Fitting an antibody Fv to a mixed surface on a CYTH domain-containing protein

The site on this CYTH domain-containing protein posed a problem of mixed chemistry. Leucine, isoleucine and valine side chains lay among carboxylates, histidines and arginines, so a binder had to cover nonpolar surface without leaving buried polar groups unpartnered.

The target sequence was: MVRSLTGRHGPVLTGGSQRRERSAQVKEIERKFLVISGDWRAEATAGTLILQAYLAASDGNSARVRILGDGTATLAIKTGIGMVRDEFEYPVPVADARRMMDARIGHVIDKTRHLVAHAGFVWEVDVYHDGLEGLVVAEVEMASESDCPDLPEWVGREVTGEARYSNTQLALTGKPAA

The starting antibody Fv was: VH: QVQLQESGPGLVKPSETLSLTCTVSGFNISYYYFHWVRQAPGKGLEWLGVILGTTKTYYNTPFTSRLTISVDTSKNQFSLKLSSVTAADTAVYYCARDWSNPPQHWGQGTLVTVSS VL: EIVLTQSPDFQSVTPKEKVTITCRASQSVVISLHWYQQKPDQSPKLLIKHAFLLKSGIPSRFSGSGSGTDFTLTINSLEAEDAATYYCQQSFSDVLTFGQGTKLEIK

Predicted starting complex, target first:
Amino acid sequence: MVRSLTGRHGPVLTGGSQRRERSAQVKEIERKFLVISGDWRAEATAGTLILQAYLAASDGNSARVRILGDGTATLAIKTGIGMVRDEFEYPVPVADARRMMDARIGHVIDKTRHLVAHAGFVWEVDVYHDGLEGLVVAEVEMASESDCPDLPEWVGREVTGEARYSNTQLALTGKPAA
Amino acid sequence: QVQLQESGPGLVKPSETLSLTCTVSGFNISYYYFHWVRQAPGKGLEWLGVILGTTKTYYNTPFTSRLTISVDTSKNQFSLKLSSVTAADTAVYYCARDWSNPPQHWGQGTLVTVSS
Amino acid sequence: EIVLTQSPDFQSVTPKEKVTITCRASQSVVISLHWYQQKPDQSPKLLIKHAFLLKSGIPSRFSGSGSGTDFTLTINSLEAEDAATYYCQQSFSDVLTFGQGTKLEIK
């Protein structure tokens, strides 16, 4: 970490680093669906490796470390429950993220993320691996709670807000029972 | 359960086309990357290429002019054709799959000998 | 093409010893480096993916480390069943490559 955090807030006056990316608070407004066919692959981007693990998870809050296949890594704190959640995300060195994963609770999630444009929205299709193999979940981020994306034919049941499909529960308890 | 099984002739004459089929079961073939890997006797593993879905392929550079990988979804099969073979193409040929990386489910392998 | 060079090519080992095998990539593969075990007349078996992530069902005596260009597979207390050839493999590029292999034999 350097989080310190050098990003863009006033303390940049005291510890600025260049574009290493400032942490920022982001509201997440998302809907989540199970994926029921492979038809999305024709329109999808190449996949991005995501390894992630949790350092803490309690009462709707989580501390997560993530490593991406491009060599970037982040530490994130999420708060809130349901469709609208706060997220605070900070870049960290890959070496530090790797060591943080040794202190994880639960399992490392190994997944590949693809992006699919559909009807004016961008869908994130996550393909899970290892102990979660067979699970494919699509998420769509919305600008407001009132957005109503047209659903692709390849999504099935909406699981937004179901704790058993949260990444924290997937890491702690594994693939949900049918 | 996931199963992959290579099949094809064990003997191919020089200058002919080596043709192998991998039959898969236990999963929807459209979700996966399918690889061919070979191993010459006493040598290491050599990646030949991959097909994603039914159309997108990537081939190892030495094989781009001789190798074709294809899928027949109606038979749950994917295939390898290697043209103009020589004795250097004698190897055990493996098929393998993954969701995106790395290959983790492998067939048992089939030996193909190139000899006159 | 990303070339993977393993060391050593061959090692004669005694049970209970700690064994280290290295893999060096000709350019950075970040963490997209994987380790396979292959016994005679068997298909390769994935041990470790993403440099350090141990595949489910693989004994904890196996571990992996490294990033970028230099990677290590470690067997902390060798067992007789670990006699095999070990390969590293990269998936950073669209063209996958394997290292040349490291053969371990029991003394």

All structures and outcomes described here were computed, and none was measured. Binder residues are marked VH or VL and numbered sequentially along each chain, without an antibody numbering scheme. Each trial was compared with the parent sequence, the best design up to that point.

In the starting model, VL I31, H50, F52 and L53 together covered target L49, L51, I67 and V108. VL K49 formed salt bridges with target D110 and D130, as VH R97 did with target E133. VH W99 lay against a patch that included target V127 and H129, and VH Y31 against target S37 and G38.

In the first trial, grafting VH Y31D with VL V30I, F92N and V95P onto the starting design left its predicted grip about the same. The aspartate gave up the ring's packing against target S37 and G38 but kept the backbone hydrogen bond to target R41. VL I30 reached target D70 as well as G71, VL N92 lost a marginal contact with target G69, and VL position 95 stayed out of the interface. These exchanges were either minor or mutually offsetting, and none was retained.

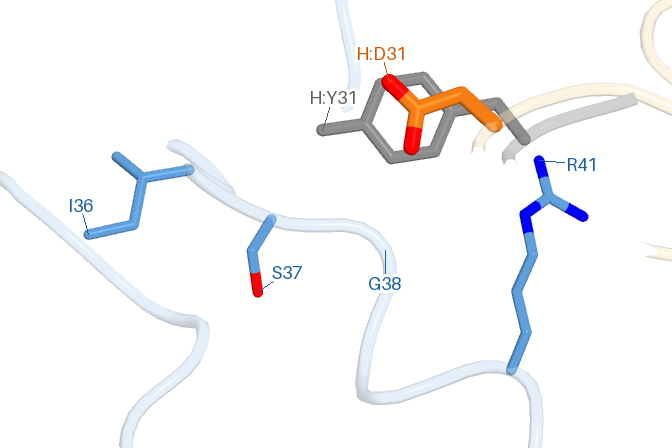
VH Y31D beside target I36, S37, G38 and R41, with the old side chain gray, the new one orange and target residues blue. In every panel, a dashed line is a polar contact in that particular model; the text goes by what most predictions agree on, which may be fewer bonds.

Predicted binding after the second trial, VH Y31A, Y33R and S100N with VL L53K, was sharply reduced, and the variant could not be placed reliably. In the parent sequence, VH S100 had hydrogen-bonded to target T112, and VL L53 had rested on target V108. VH Y31A removed a packing ring, while the other mutations enlarged the serine and brought positive charges near target R41 and V108. Any of these could have contributed.

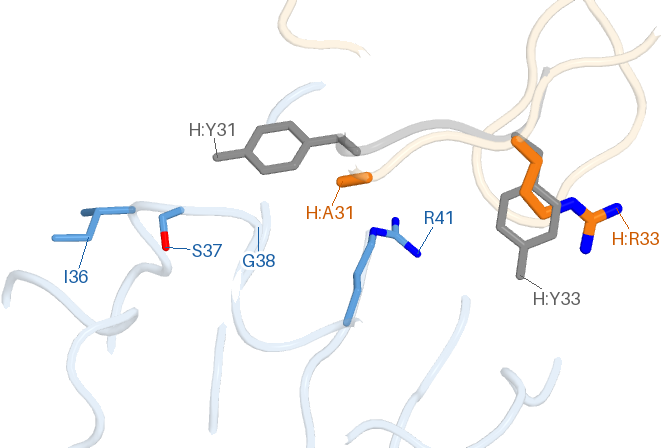
VH Y31A and Y33R, overlaid on the parent pose, with target I36, S37, G38 and R41.

I read the third trial, VL H50N, F52E, L53F and F92N, as a large loss for predicted binding. No dependable pose emerged. VL H50 had covered target L49 and L51 while hydrogen-bonding to target D110, and VL F52 had lain against target L51 and R98. Trading both rings for smaller polar groups probably uncovered the leucines, although the bulkier VL F53 near target V108 may also have mattered.

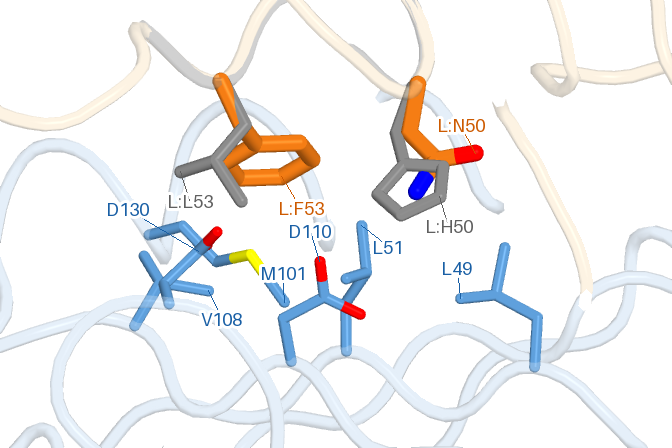
VL L53F and H50N, overlaid on the parent pose, with target L49, L51, M101, V108, D110 and D130.

In the fourth trial, the VL I31M and S32A variant's modelled grip was tighter than before, and it became the parent sequence. The methionine in CDR-L1 kept target L49 and I67 but released L51, while VL V30 gained target D70. VL position 32 made no lasting contact in either form. A flexible, unbranched side chain may have let the loop settle better, but the contacts did not clearly explain the gain.

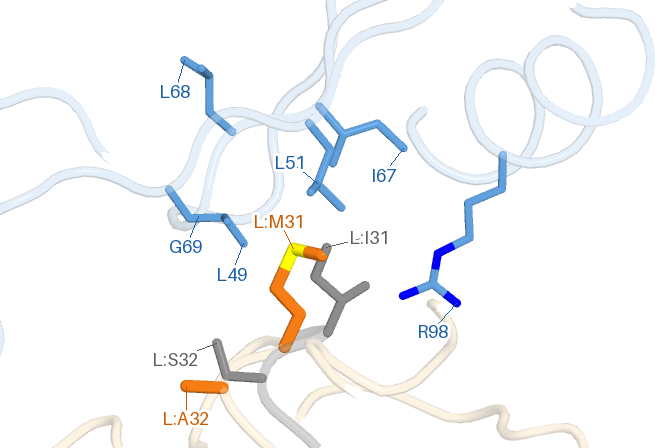
VL I31M and S32A with target L49, L51, I67, L68, G69 and R98.

Introducing VH K56E, Y58N and N101W with VL F52P in the fifth trial greatly loosened the predicted grip and left the pose uncertain. The two CDR-H2 residues had made little or no contact. VH N101, however, had touched target H129, and VL F52 had spanned target L51, I67 and R98. Proline could hardly fill that space and may have distorted CDR-L2, while tryptophan added considerable bulk to CDR-H3.

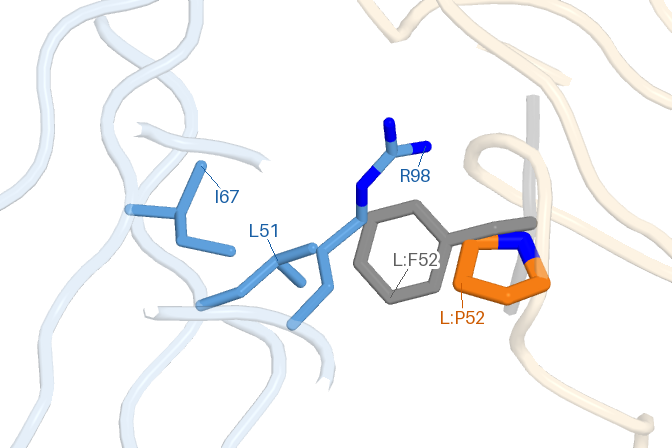
VL F52P with target L51, I67 and R98.

Computed binding after VH H35Y and V50Y, the sixth trial, was essentially unchanged. Neither position engaged the target steadily, before or after mutation. The pose shifted, and target H129 exchanged its packing with VH N101 for a hydrogen bond with VH S100. The added rings apparently rearranged the interface indirectly for no net benefit, and the parent sequence stood.

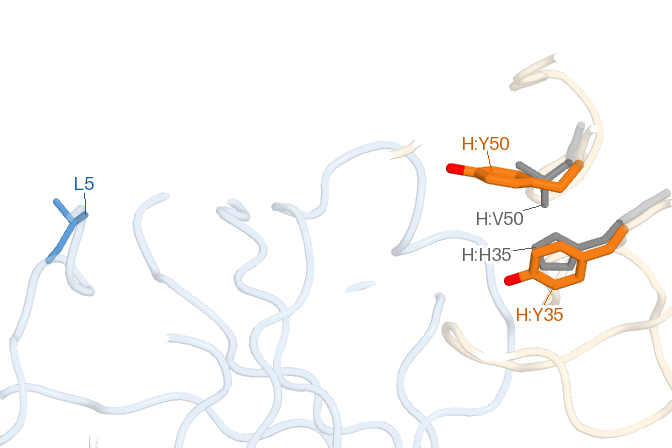
VH V50Y and H35Y with target L5.

The seventh trial, VH Y31D and Y58H, was in my reading neutral for predicted binding and was not carried forward. VH Y31 had packed against target S37 and G38 and hydrogen-bonded to the backbone of target I36 and S37. Aspartate bonded to the backbone of target G38 instead and preserved the link to R41, suggesting that this loop accepted different polar partners. VH position 58 remained out of contact.

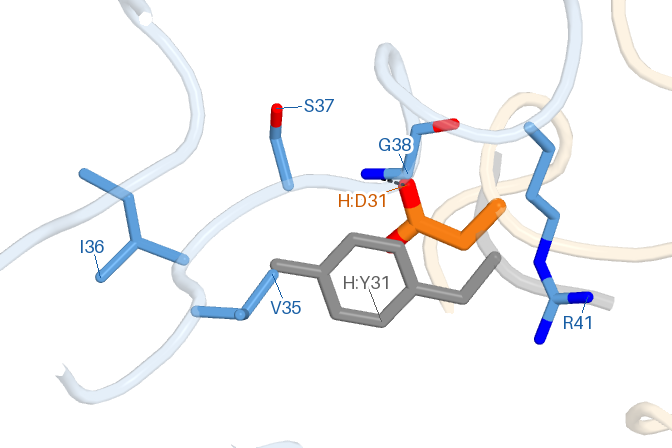
VH Y31D with target V35, I36, S37, G38 and R41.

In the eighth trial, the variant bearing VH Y33V and S100I with VL H50W and K55N had a far looser predicted grip. VH I100 lost the serine's packing and backbone hydrogen bond with target T112. VL W50 still touched target L49 but lost L51 and the hydrogen bond to D110. The other two positions remained marginal. Larger, more hydrophobic residues seemed a poor fit where compact ones had combined packing with hydrogen bonding.

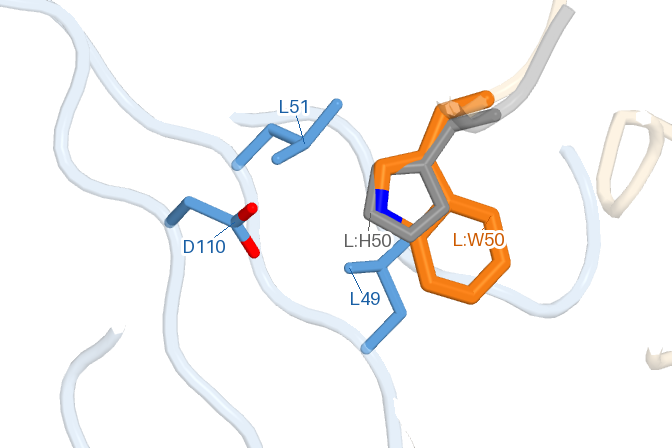
VL H50W with target L49, L51 and D110.

Grafting VH N101F and P103L onto the parent sequence in the ninth trial improved its predicted grip, and both were kept. Neither new CDR-H3 side chain held a steady contact, and the asparagine's packing against target H129 disappeared. The gains arose elsewhere: VH H105 met target E133, VL L53 met target L51, and VL S56 formed a backbone hydrogen bond to target D130. The benefit was presumably indirect, perhaps through a change in loop shape.

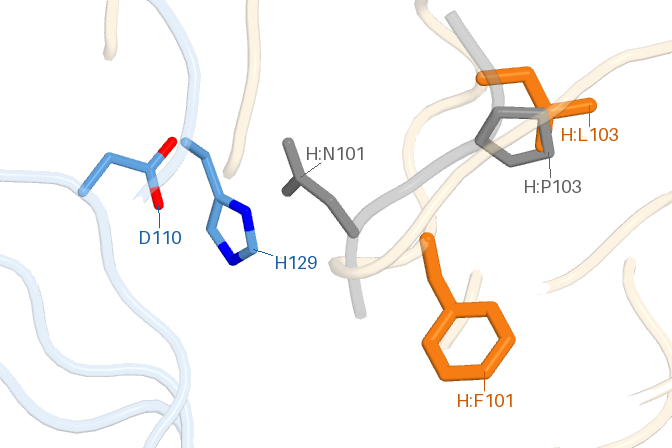
VH N101F and P103L with target D110 and H129.

Expected binding after the tenth trial, VH Q104R with VL M31T, was much reduced, with no credible pose. VH Q104 had hydrogen-bonded to target E133, and VL M31 had leaned on target I67 and G69. Threonine was plausibly too short and polar for that role. Arginine might seem to suit a glutamate, but VH R97 already paired with target E133, so a second cation may have crowded it.

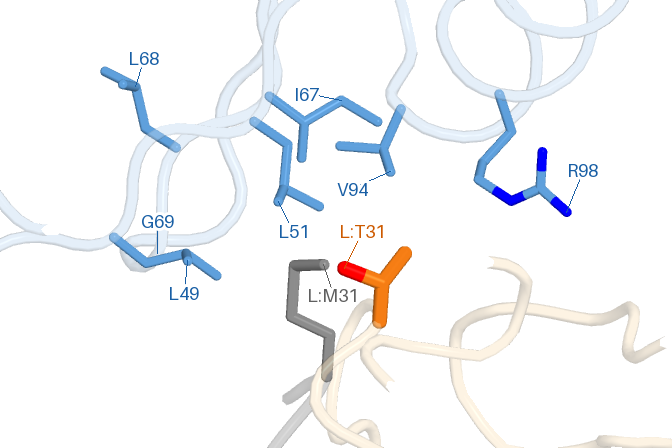
VL M31T with target L49, L51, I67, L68, G69, V94 and R98.

The eleventh trial, VH S30I and R97S with VL F52L and L53V, amounted to a heavy loss for predicted binding. The complex could not be modelled with confidence. VH R97S removed the charge that had paired with target E133, and VH S30I altered a residue whose backbone had bonded to target R41. Both VL replacements stayed hydrophobic but were smaller, and probably covered less of target L51, I67, M101 and V108.

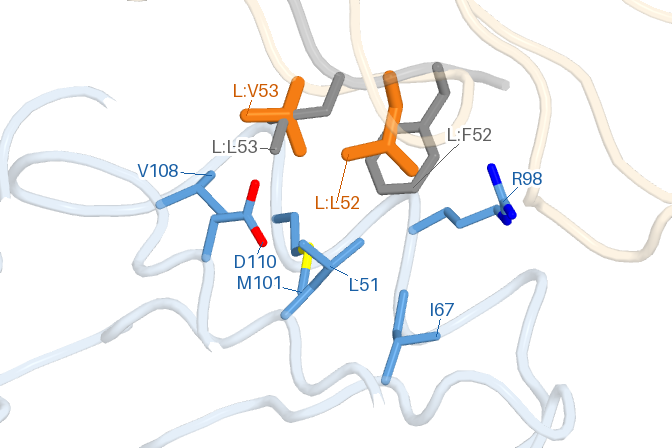
VL F52L and L53V with target L51, I67, R98, M101, V108 and D110.

With VH Y32H and VL F52P, L53D and K55F, the twelfth variant's computed grip was much looser than before, and its placement was unreliable. VH Y32 had only grazed the target, so CDR-L2 was the likelier cause. That loop lost its ring at VL position 52, acquired a carboxylate where leucine had met target L51, V108 and D110, and gave up the lysine that had formed a salt bridge with target D130.

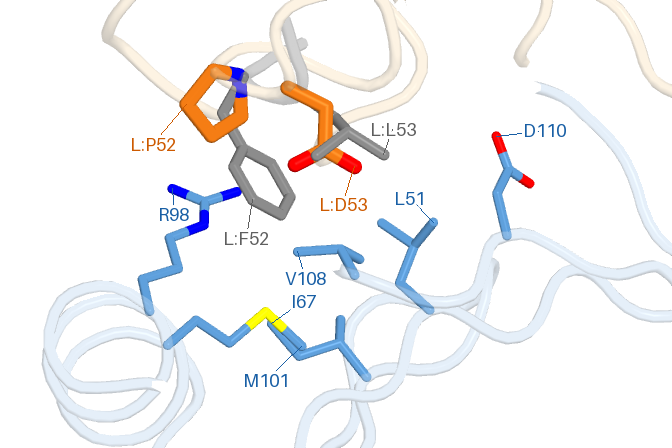
VL F52P and L53D with target L51, I67, R98, M101, V108 and D110.

Adding VH S30E, W99M and Q104H with VL F52Q in the thirteenth trial severely weakened the predicted grip, leaving no convincing pose. VH W99 had contacted target W40, R41, T112, H114, V127 and H129, while VH S30 and Q104 had bonded to target R41 and E133, respectively. VL F52Q also offered an amide to a largely nonpolar patch. With two aromatic residues removed together, the loss could not be assigned to either.

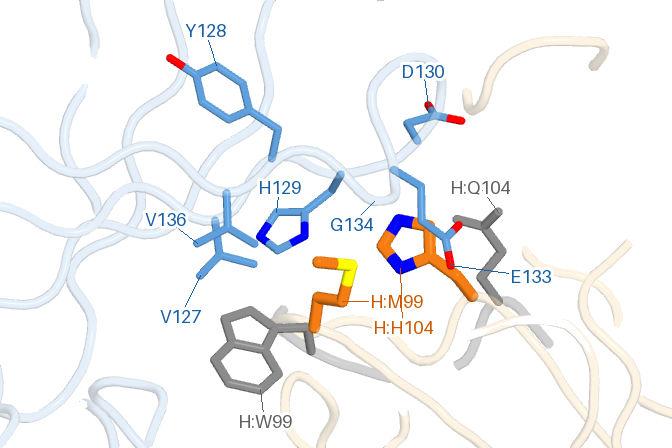
VH W99M and Q104H with target V127, Y128, H129, D130, E133, G134 and V136.

Predicted binding after VH I29V and Y31D, the fourteenth trial, was about the same despite a shift in pose, and the parent sequence was retained. VH position 29 made no steady contact. The aspartate again replaced ring packing with a hydrogen bond to the backbone of target G38. Its own backbone bond to target R41 persisted, which may explain the repeated tolerance.

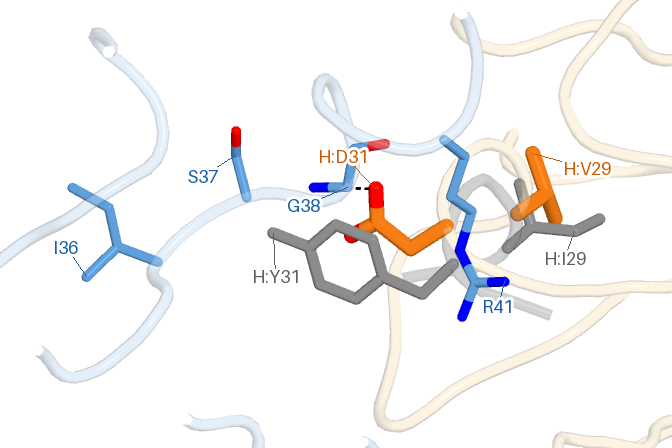
VH Y31D and I29V with target I36, S37, G38 and R41.

I took the fifteenth trial, VL F52R and S56G, as a large loss for modelled binding. No trustworthy pose was found. Arginine put a positive charge where phenylalanine had met target L51, I67, M101 and the likewise positive R98, inviting both poor packing and repulsion. Glycine, however, removed a hydroxyl that had bonded to target D130, so both mutations remained suspect.

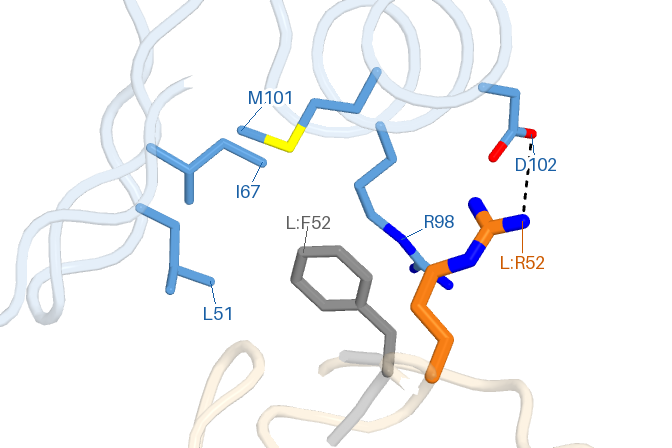
VL F52R with target L51, I67, R98, M101 and D102.

In the sixteenth trial, the variant carrying VH L52E, T54L and W99S with VL V30I had a tighter predicted grip and was adopted. VH S99 only brushed the surface that tryptophan had covered, but the pose shifted, and VH S100 gained a hydrogen bond to target R41, along with packing and a backbone hydrogen bond to target T112. VL I30 kept target D70, VL L53 lost target D110, and neither CDR-H2 position made steady contact. Removing bulk may have let CDR-H3 approach its polar partners, although no variant isolated that effect.

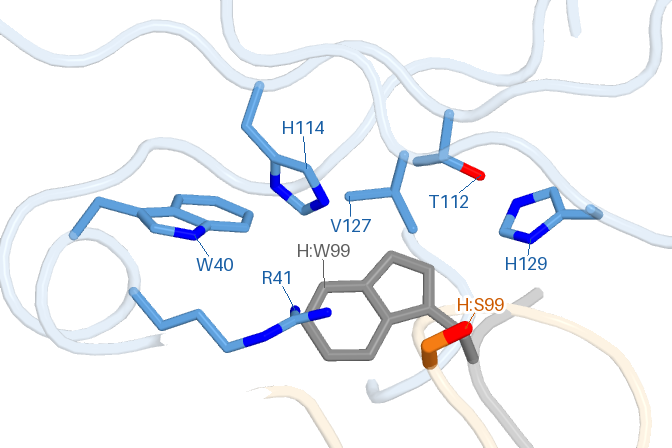
VH W99S with target W40, R41, T112, H114, V127 and H129.

This variant was the best overall, with a confidently modelled interface and far better predicted binding than the start. It combined VH L52E, T54L, W99S, N101F and P103L with VL V30I, I31M and S32A.

Its sequence was: VH: QVQLQESGPGLVKPSETLSLTCTVSGFNISYYYFHWVRQAPGKGLEWLGVIEGLTKTYYNTPFTSRLTISVDTSKNQFSLKLSSVTAADTAVYYCARDSSFPLQHWGQGTLVTVSS VL: EIVLTQSPDFQSVTPKEKVTITCRASQSVIMALHWYQQKPDQSPKLLIKHAFLLKSGIPSRFSGSGSGTDFTLTINSLEAEDAATYYCQQSFSDVLTFGQGTKLEIK

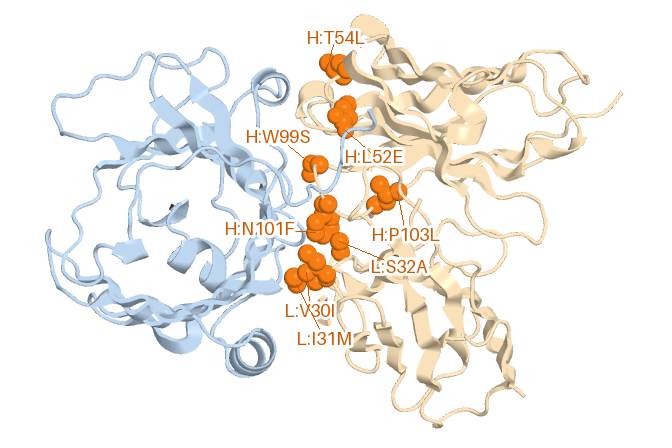
The final complex, with the target pale blue, the binder pale orange and side chains that differ from the start as orange spheres.

Taken together, the predictions favored a binder that covered target L49, L51, I67, M101 and V108 with a flexible methionine at VL 31, a hydrogen-bonding histidine at VL 50, a phenylalanine at VL 52 and a leucine at VL 53. Nearby, they favored cations facing the carboxylates: VL K49 for target D110 and D130, VL K55 for target D130, and VH R97 for target E133, supported by hydrogen bonds from VL S56 and VH Q104 and H105. In CDR-H3, the preferred design had small polar residues at VH 99 and 100, with VH F101 finally resting against target D110 and H129. VH 31 accepted tyrosine or aspartate.

The predictions disfavored variants that put charge on the nonpolar patch, shortened VL M31, enlarged VL H50 or VH S100, or removed a salt bridge. Every variant that replaced VL F52 fared far worse. Each also carried other mutations, so the importance of that ring remained an inference, though the most consistently supported one.